The target is a MoaF-like domain-containing protein from Pseudonocardiaceae.

Target sequence: MAAQLVGKTFAADLGPLQVRCTYESATRMTFVVTSGAGMTADGHTETVDVEIVEIRPQVYLVSWQEADGATVVHVEDLAASTLQSIVTLDGRLHRLTGTIKEI

Starting nanobody, numbered sequentially along the chain: EVQLVESGGGLVQPGGSLRLSCAASGRTSSLKTAGWYRQAPGKGRELVAGINADGSGTGYADSVKGRFTISRDNAKNTLYLQMNSLRPEDTAVYYCAFARRDRYYFLEELFDYWGQGTLVTVSS

Here is the predicted structure of the unmutated complex.
């Protein structure tokens, strides 16, 4: 189910925001903000409990909650190397789009 | 209630440096994440830099990264912005802001308290 993600590290490039994501298990992921571009703290690292749903082969819906109250939903299309990211914080929805690649 | 007063703005030549200060007074125990915003004439207000409550996490707009440094002195309830290698496009009114919650997202809507602004003009 999530076997294509587990044990792997991905670079997510969401324009100004750049993040490295490591899937430590089917339910745990650690991210490092490699460039926050003012949107987030550079170098911020958090390990989160993730839910991963395979929409179709190589396309995953990934969701988690962050310690500061943010809820994040990613659609990770590994076949197209595309990423849709929705961050909701304090009732406000922010959408970013970009690329995701295994590194 | 919290009041924020910026100082340190002024006229400077390109390549020069300025240090902005933001002194907080009043009920300052509630002040957590802080940031600097700026607004150039005819443009929207934009984030320059953010810093979390204990100063361990900072973030910078790409346009200022490597040139500006945000810092804070929580004993003095003061936020700083060191601006080096100033360029004409850095000309703006600079605002400090604080949030009541510790945040790693520096989005404008998350800040609860705002200063009145200090003008920085970079011109030869």
């Amino acid at each position: 189910m999530a076997a294509q993600l587990v044990g792997k590290t991905f670079a997510a490039d969401l324009g100004p925001l750049q993040v490295r994501c490591t899937y430590e298990s089917a339910t745990r992921m650690t991210f490092v903000v490699t460039s926050g571009a003012g949107m987030t703290a550079d170098g911020h690292t958090e390990t989160v409990d993730v839910e991963i749903v395979e929409i179709r082969p190589q396309v995953y819906l990934v969701s988690w909650q962050e310690a500061d109250g943010a809820t994040v939903v990613h659609v990770e299309d590994l076949a197209a190397s595309t990423l849709q990211s929705i961050v909701t914080l304090d009732g406000r929805l922010h959408r970013l789009t970009g690329t995701i690649k295994e590194i | 209630e919290v009041q924020l007063v910026e100082s340190g703005g002024g006229l400077v030549q390109p390549g020069g440096s300025l240090r902005l200060s933001c002194a907080a007074s009043g009920r300052t125990s509630s002040l957590k994440t802080a940031g600097w915003y700026r607004q150039a004439p005819g443009k929207g207000r934009e984030l320059v830099a953010g810093i979390n409550a204990d100063g361990s996490g900072t973030g910078y707009a790409d346009s200022v990264k490597g040139r500006f440094t945000i810092s804070r002195d929580n004993a003095k309830n003061t936020l700083y912005l060191q601006m080096n290698s100033l360029r004409p496009e850095d000309t703006a009114v600079y605002y400090c802001a604080f949030a009541r919650r510790d945040r790693y997202y520096f989005l404008e809507e998350l800040f609860d308290y705002w200063g009145q602004g200090t003008l920085v003009t970079v011109s030869s």

Every structure here is computed, and every verdict on binding comes from prediction rather than measurement.

Step 1. The starting nanobody is the first parent. Its CDR3 residue Tyr105 hydrogen-bonds to target Glu66 and rests against Thr40, Asp68, Ala70, Val87 and Leu89. What does Tyr105Gly do?

Result: The modelled interaction gets weaker, and no reliable pose emerges. Glycine probably leaves empty the space that the ring filled.

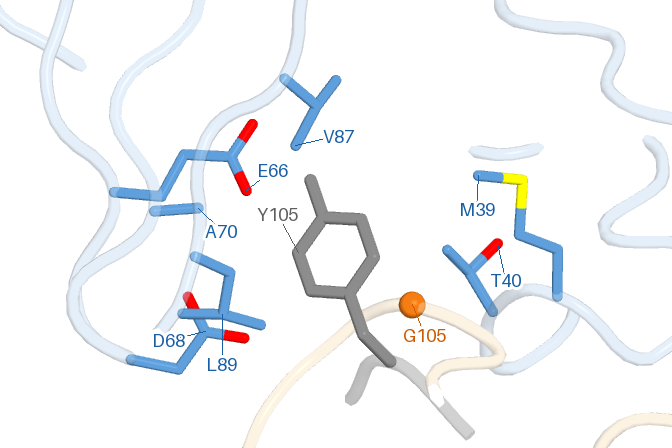
Tyr105Gly overlaid on the parent's pose near target Thr40, Glu66 and Leu89, with the old side chain gray, the new orange and the target blue. Throughout, dashed lines are the polar contacts of just the one model drawn; the discussion ignores those that don't recur across predictions.

Step 2. Arg103, in CDR3, forms a salt bridge with Asp90 in a target loop. How does Arg103Gln compare?

Result: The edit is predicted to be harmless, and the parent stays. Gln103 lies against target Leu89, while binder Glu109 gains contact with His94 and Leu110 loses Asp90. The salt bridge appears dispensable here.

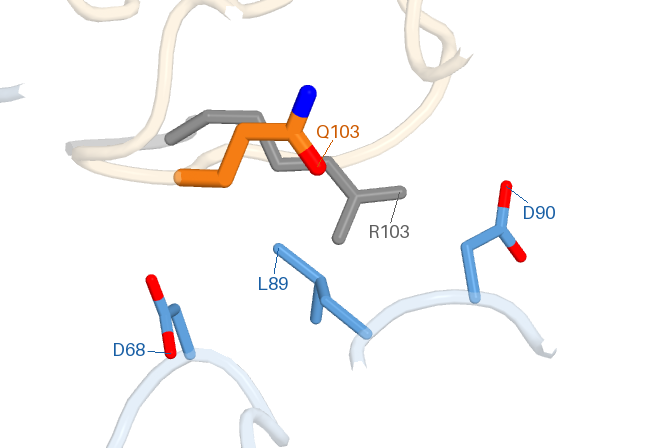
Arg103Gln beside target Asp68, Leu89 and Asp90.

Step 3. In CDR3, Arg101 grazes target Asp68 and Asp90, and Leu110 sits against Leu89 and Asp90. What follows from Arg101His with Leu110Lys?

Result: The pair comes out far behind in the prediction, without a dependable pose. Losing arginine's charge near the aspartates or placing lysine beside Leu89 could each be responsible.

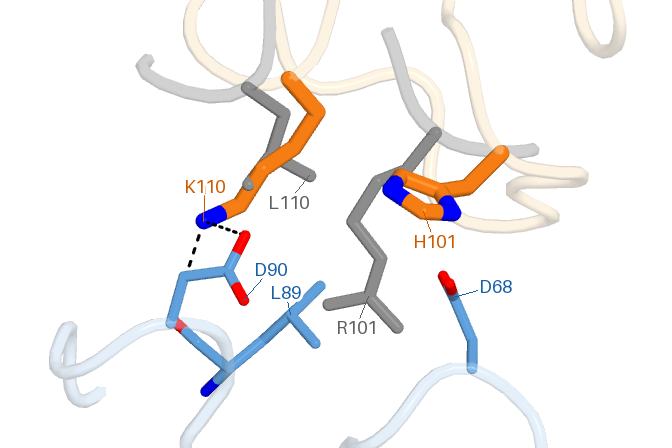
Arg101His and Leu110Lys near target Asp68, Leu89 and Asp90.

Step 4. The parent's Arg103 still pairs with target Asp90. What about Arg103Leu?

Result: This is a poorer predicted binder, and its placement is uncertain. Since glutamine is tolerated, the acidic surroundings may call for polarity more than charge.

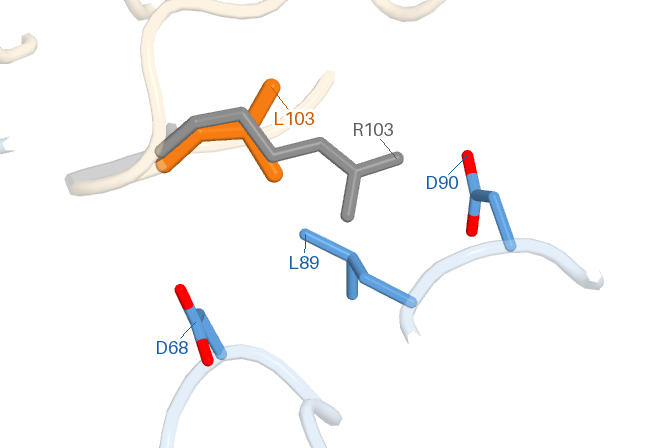
Arg103Leu beside target Asp68, Leu89 and Asp90.

Step 5. Thr58, in CDR2, shares a backbone hydrogen bond with target Asp42, and Tyr104, in CDR3, leans on His44. How do Thr58Ile and Tyr104Ser fare together?

Result: The modelled interaction gets stronger, and this becomes the parent. Ile58 keeps the backbone bond. Ser104 touches target His44 and Asp68 and makes backbone hydrogen bonds with Thr40 and Asp68, while binder Tyr105 leaves Thr40. A smaller residue may let CDR3 settle closer, though neither edit is tested alone.

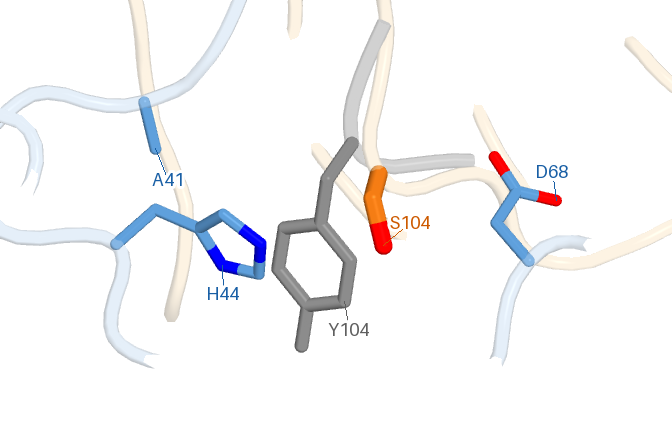
Tyr104Ser among target Ala41, His44 and Asp68.

Step 6. Gly57, in CDR2, only brushes target Ala41. What is the effect of Gly57Met?

Result: It ranks about level, so the parent stays. Met57 reaches target Ala41 and His44, and binder Tyr105 and Leu107 gain contact with Thr40 and Met39, respectively. The contacts do not explain why this brings no benefit.

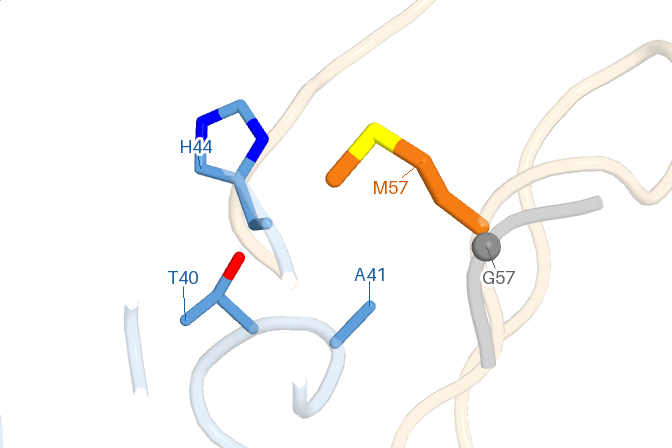
Gly57Met near target Thr40, Ala41 and His44.

Step 7. Gly57 lies by target Ala41, and Arg103 now forms salt bridges with Asp68 and Asp90 and bonds to the Asp68 backbone. What happens with Gly57Tyr and Arg103Lys?

Result: The combination is predicted to be very harmful and yields no trustworthy pose. A rigid ring may fit less easily than methionine, or lysine may fail to reproduce arginine's bonding.

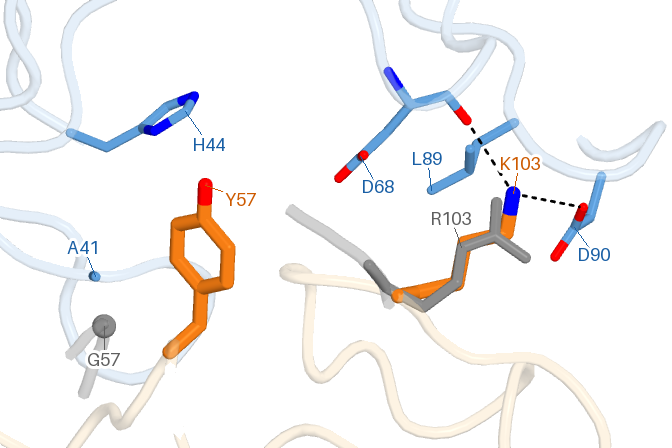
Gly57Tyr and Arg103Lys with target Ala41, His44, Asp68 and Asp90.

Step 8. In this parent, Tyr105 hydrogen-bonds to target Glu66 and contacts Leu89. How does Tyr105Glu fare?

Result: It ranks far worse, and the model cannot place it reliably. The edit removes the ring and probably sets a negative charge against target Glu66 and Asp68.

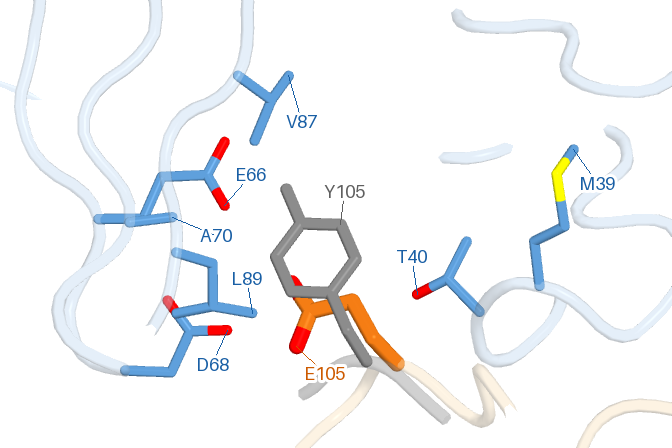
Tyr105Glu among target Glu66, Asp68, Val87 and Leu89.

Step 9. Ser104 contacts target Thr40, His44 and Asp68, while Tyr105 spans Glu66 and Leu89. What do Ser104Thr and Tyr105Ile do?

Result: The variant is a much poorer predicted binder, with no settled pose. Isoleucine is hydrophobic but lacks tyrosine's reach and hydroxyl, a plausible cause, although threonine's added branch may also contribute.

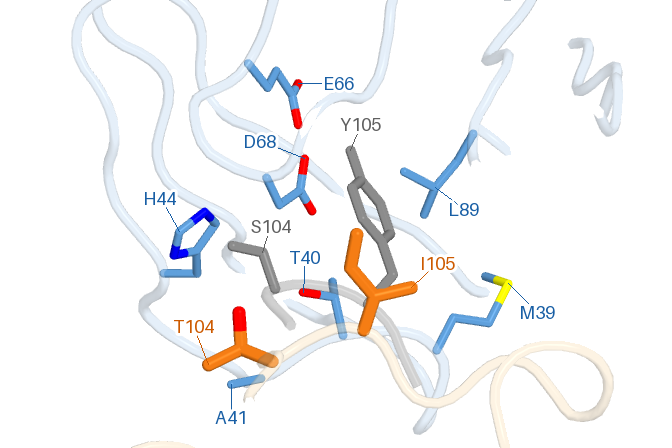
Ser104Thr and Tyr105Ile near target His44, Glu66, Asp68 and Leu89.

Step 10. In CDR2, Ile58 bonds to the backbone of target Asp42, and Gly59 skims Gly38, Thr40 and Ala41. Where do Ile58Phe and Gly59Ala leave the design?

Result: They put it far behind in the prediction. Phe58 loses the backbone bond and only grazes target Ala41 and Asp42, while Ala59 has faint contact with Thr40 and Ala41. Binder Tyr105 gains Asp68. Added bulk at either edited position may push CDR2 off the target loop.

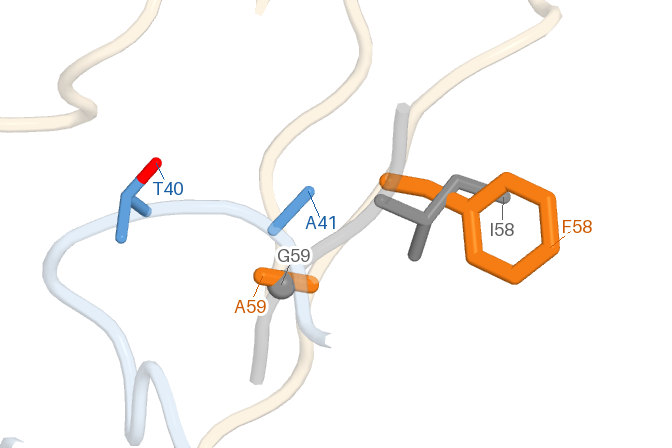
Ile58Phe and Gly59Ala beside target Thr40 and Ala41.

Step 11. The parent's Gly59 lightly touches that same target loop. What does Gly59Leu do alone?

Result: The modelled interaction gets much weaker, and the pose becomes uncertain. Together with step 10, this suggests there is little room for a side chain.

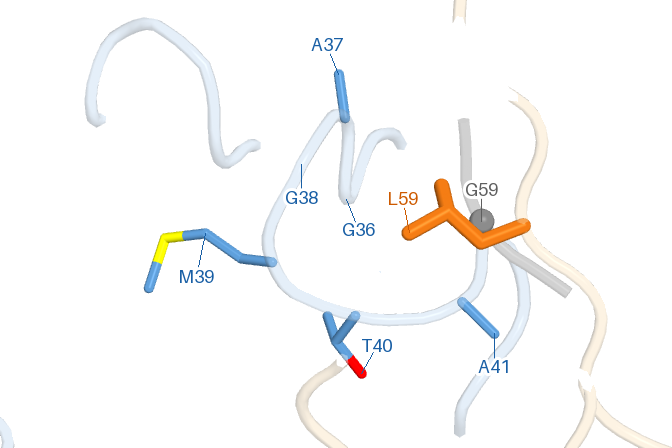
Gly59Leu against the target stretch from Gly36 to Ala41.

Step 12. Leu110 rests on target Leu89 and Asp90. What comes of Leu110Ser?

Result: The design comes out far ahead in the prediction and becomes the parent. Ser110 scarcely meets target Leu89. Binder Tyr105 gains contact with Thr40 and Asp68, including a backbone hydrogen bond to Asp68, while Ser104 loses its bond to Thr40. Removing bulk seems to let the rest of CDR3 seat better.

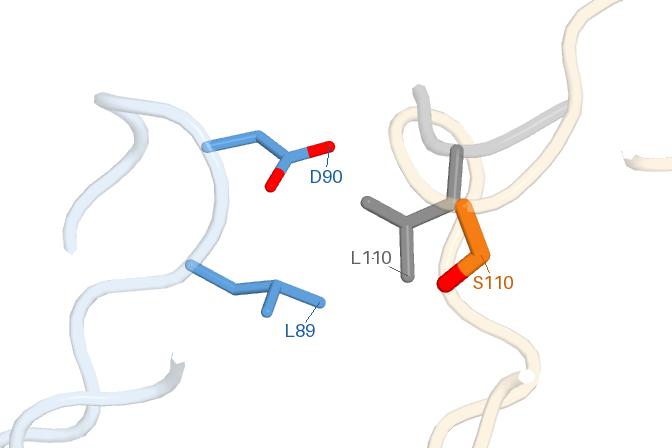
Leu110Ser beside target Leu89 and Asp90.

Step 13. Arg103 pairs with target Asp68 and Asp90, and Ser104 touches His44 and makes a backbone bond with Asp68. How do Arg103Lys and Ser104His compare?

Result: Together they rank far worse. Lys103 keeps only the Asp90 salt bridge. His104 adds hydrogen bonds to target Glu66 and Asp68, and binder Ser110 bonds to Asp90, but Arg101 and Tyr105 lose their bonds to Asp68. Disruption around Asp68 may outweigh the gains, and either edit could cause it.

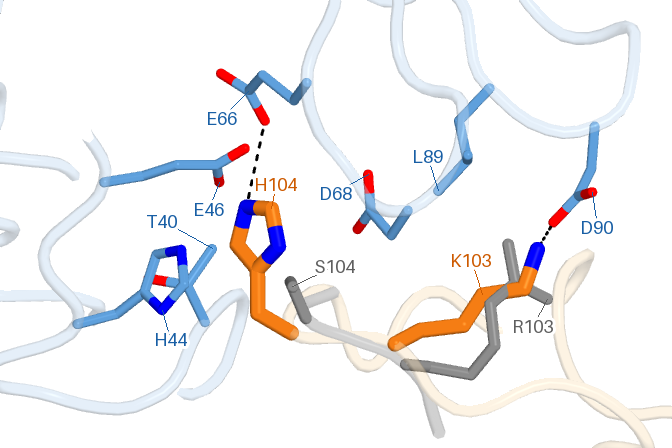
Arg103Lys and Ser104His near target His44, Glu66, Asp68 and Asp90.

Step 14. Phe106, in CDR3, shares a backbone hydrogen bond with target Met39 and covers Met39, Thr40 and Ala41. What does Phe106Ser do?

Result: The edit is predicted to be very harmful, leaving no credible pose. Serine could make the same backbone bond, so the lost ring is the likely cause.

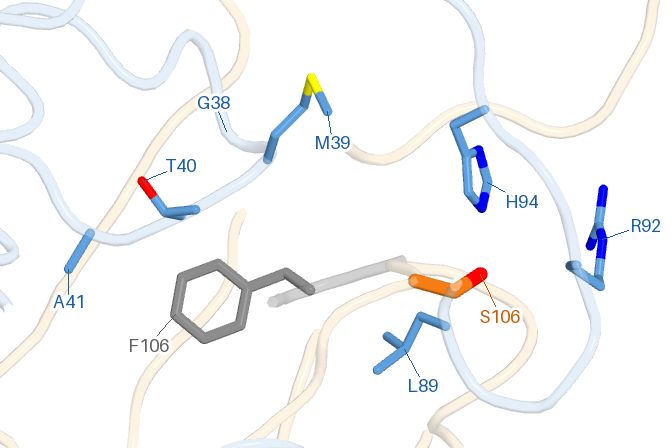
Phe106Ser overlaid on the parent's pose near target Met39, Thr40 and Ala41.

Step 15. Ala53, in CDR2, has no persistent target contact, and Ser110 just reaches target Leu89. What follows from Ala53Gly with Ser110Leu?

Result: The modelled interaction gets weaker. Gly53 stays out of contact, and Leu110 returns to target Leu89 and Asp90. Binder Tyr105 loses its backbone bond to Asp68, Arg103 its close fit against Asp68, and Ser104 its contact with His44. Step 12 points to leucine as the likely cause, though glycine may contribute.

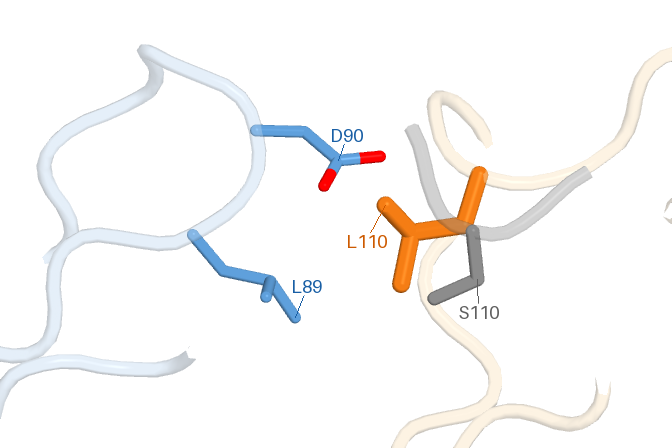
Ser110Leu beside target Leu89 and Asp90.

Step 16. The parent's Phe106 lies across target Met39, Thr40 and Ala41. How does Phe106Ile fare?

Result: It is a much poorer predicted binder, with no convincing pose. Hydrophobicity alone seems insufficient, and a flat ring probably suits this loop better than a branched chain.

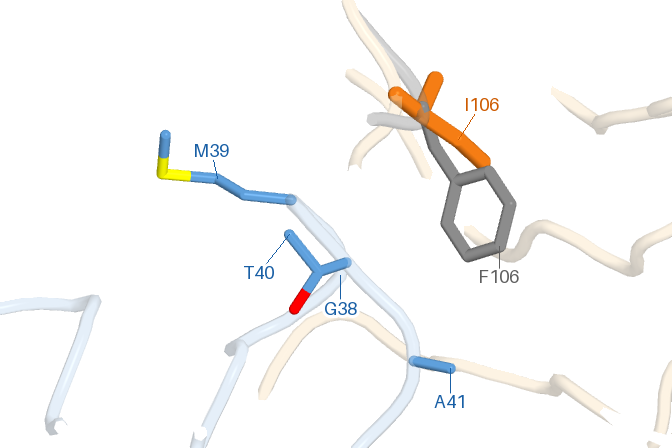
Phe106Ile overlaid on the parent's pose near target Gly38, Met39, Thr40 and Ala41.

Step 17. Glu109, in CDR3, forms a salt bridge with target Arg92, hydrogen-bonds to His94 and touches Leu89 and Asp90. What is the effect of Glu109Asp?

Result: The variant falls far behind in the prediction. Asp109 keeps Arg92 but loses the other partners. Binder Tyr105 loses Thr40 and Asp68, although Ser104 regains its Thr40 bond. With the charge unchanged, the shorter reach is the likely problem.

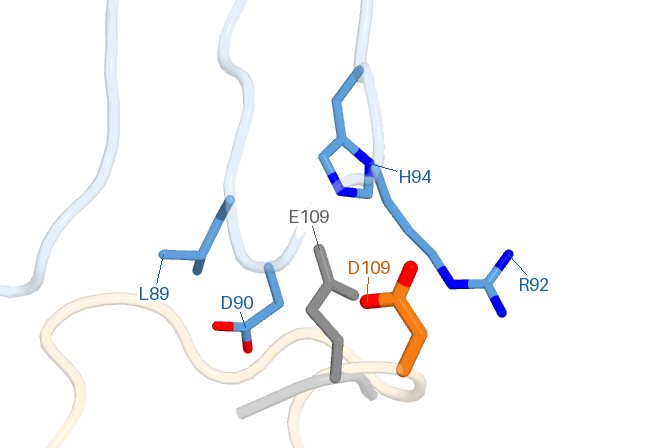
Glu109Asp among target Leu89, Asp90, Arg92 and His94.

The best design comes from step 12 and carries Thr58Ile, Tyr104Ser and Leu110Ser. It ranks far better than the start, with a confidently predicted interface.

Its sequence: EVQLVESGGGLVQPGGSLRLSCAASGRTSSLKTAGWYRQAPGKGRELVAGINADGSGIGYADSVKGRFTISRDNAKNTLYLQMNSLRPEDTAVYYCAFARRDRSYFLEESFDYWGQGTLVTVSS

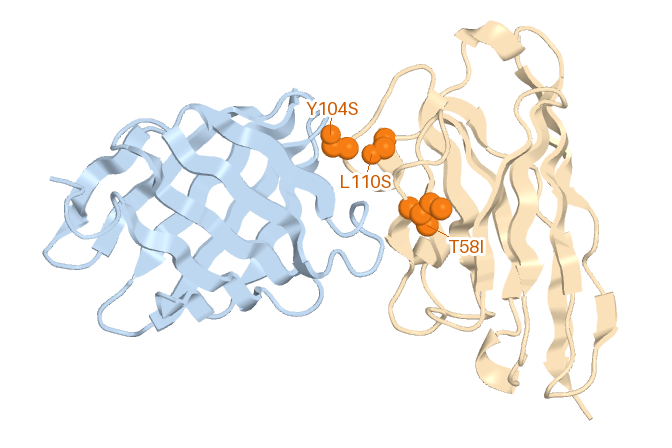
The final complex, with the target pale blue, the binder pale orange and the changed side chains as orange spheres.

The predictions favor a CDR3 anchored by aromatic rings: Tyr105 fitting among target Thr40, Ala70, Val87 and Leu89 while bonding to Glu66, and Phe106 covering Met39 to Ala41. Around them, binder Arg101 and Arg103 complement target Asp68, with Arg103 also reaching Asp90, although glutamine is tolerated at 103 in the starting design. Binder Glu108 and Glu109 pair with target Arg92, and position 109 appears to need glutamate's length to reach His94.

Elsewhere the predictions favor small residues: serine at binder position 110, probably serine at 104, and glycine at 59, between the backbone bonds from Ile58 to target Asp42 and from framework Tyr60 to Gly38. They argue against non-aromatic replacements at 105 or 106, leucine at 103, a shorter acid at 109, and bulk at 59 or 110.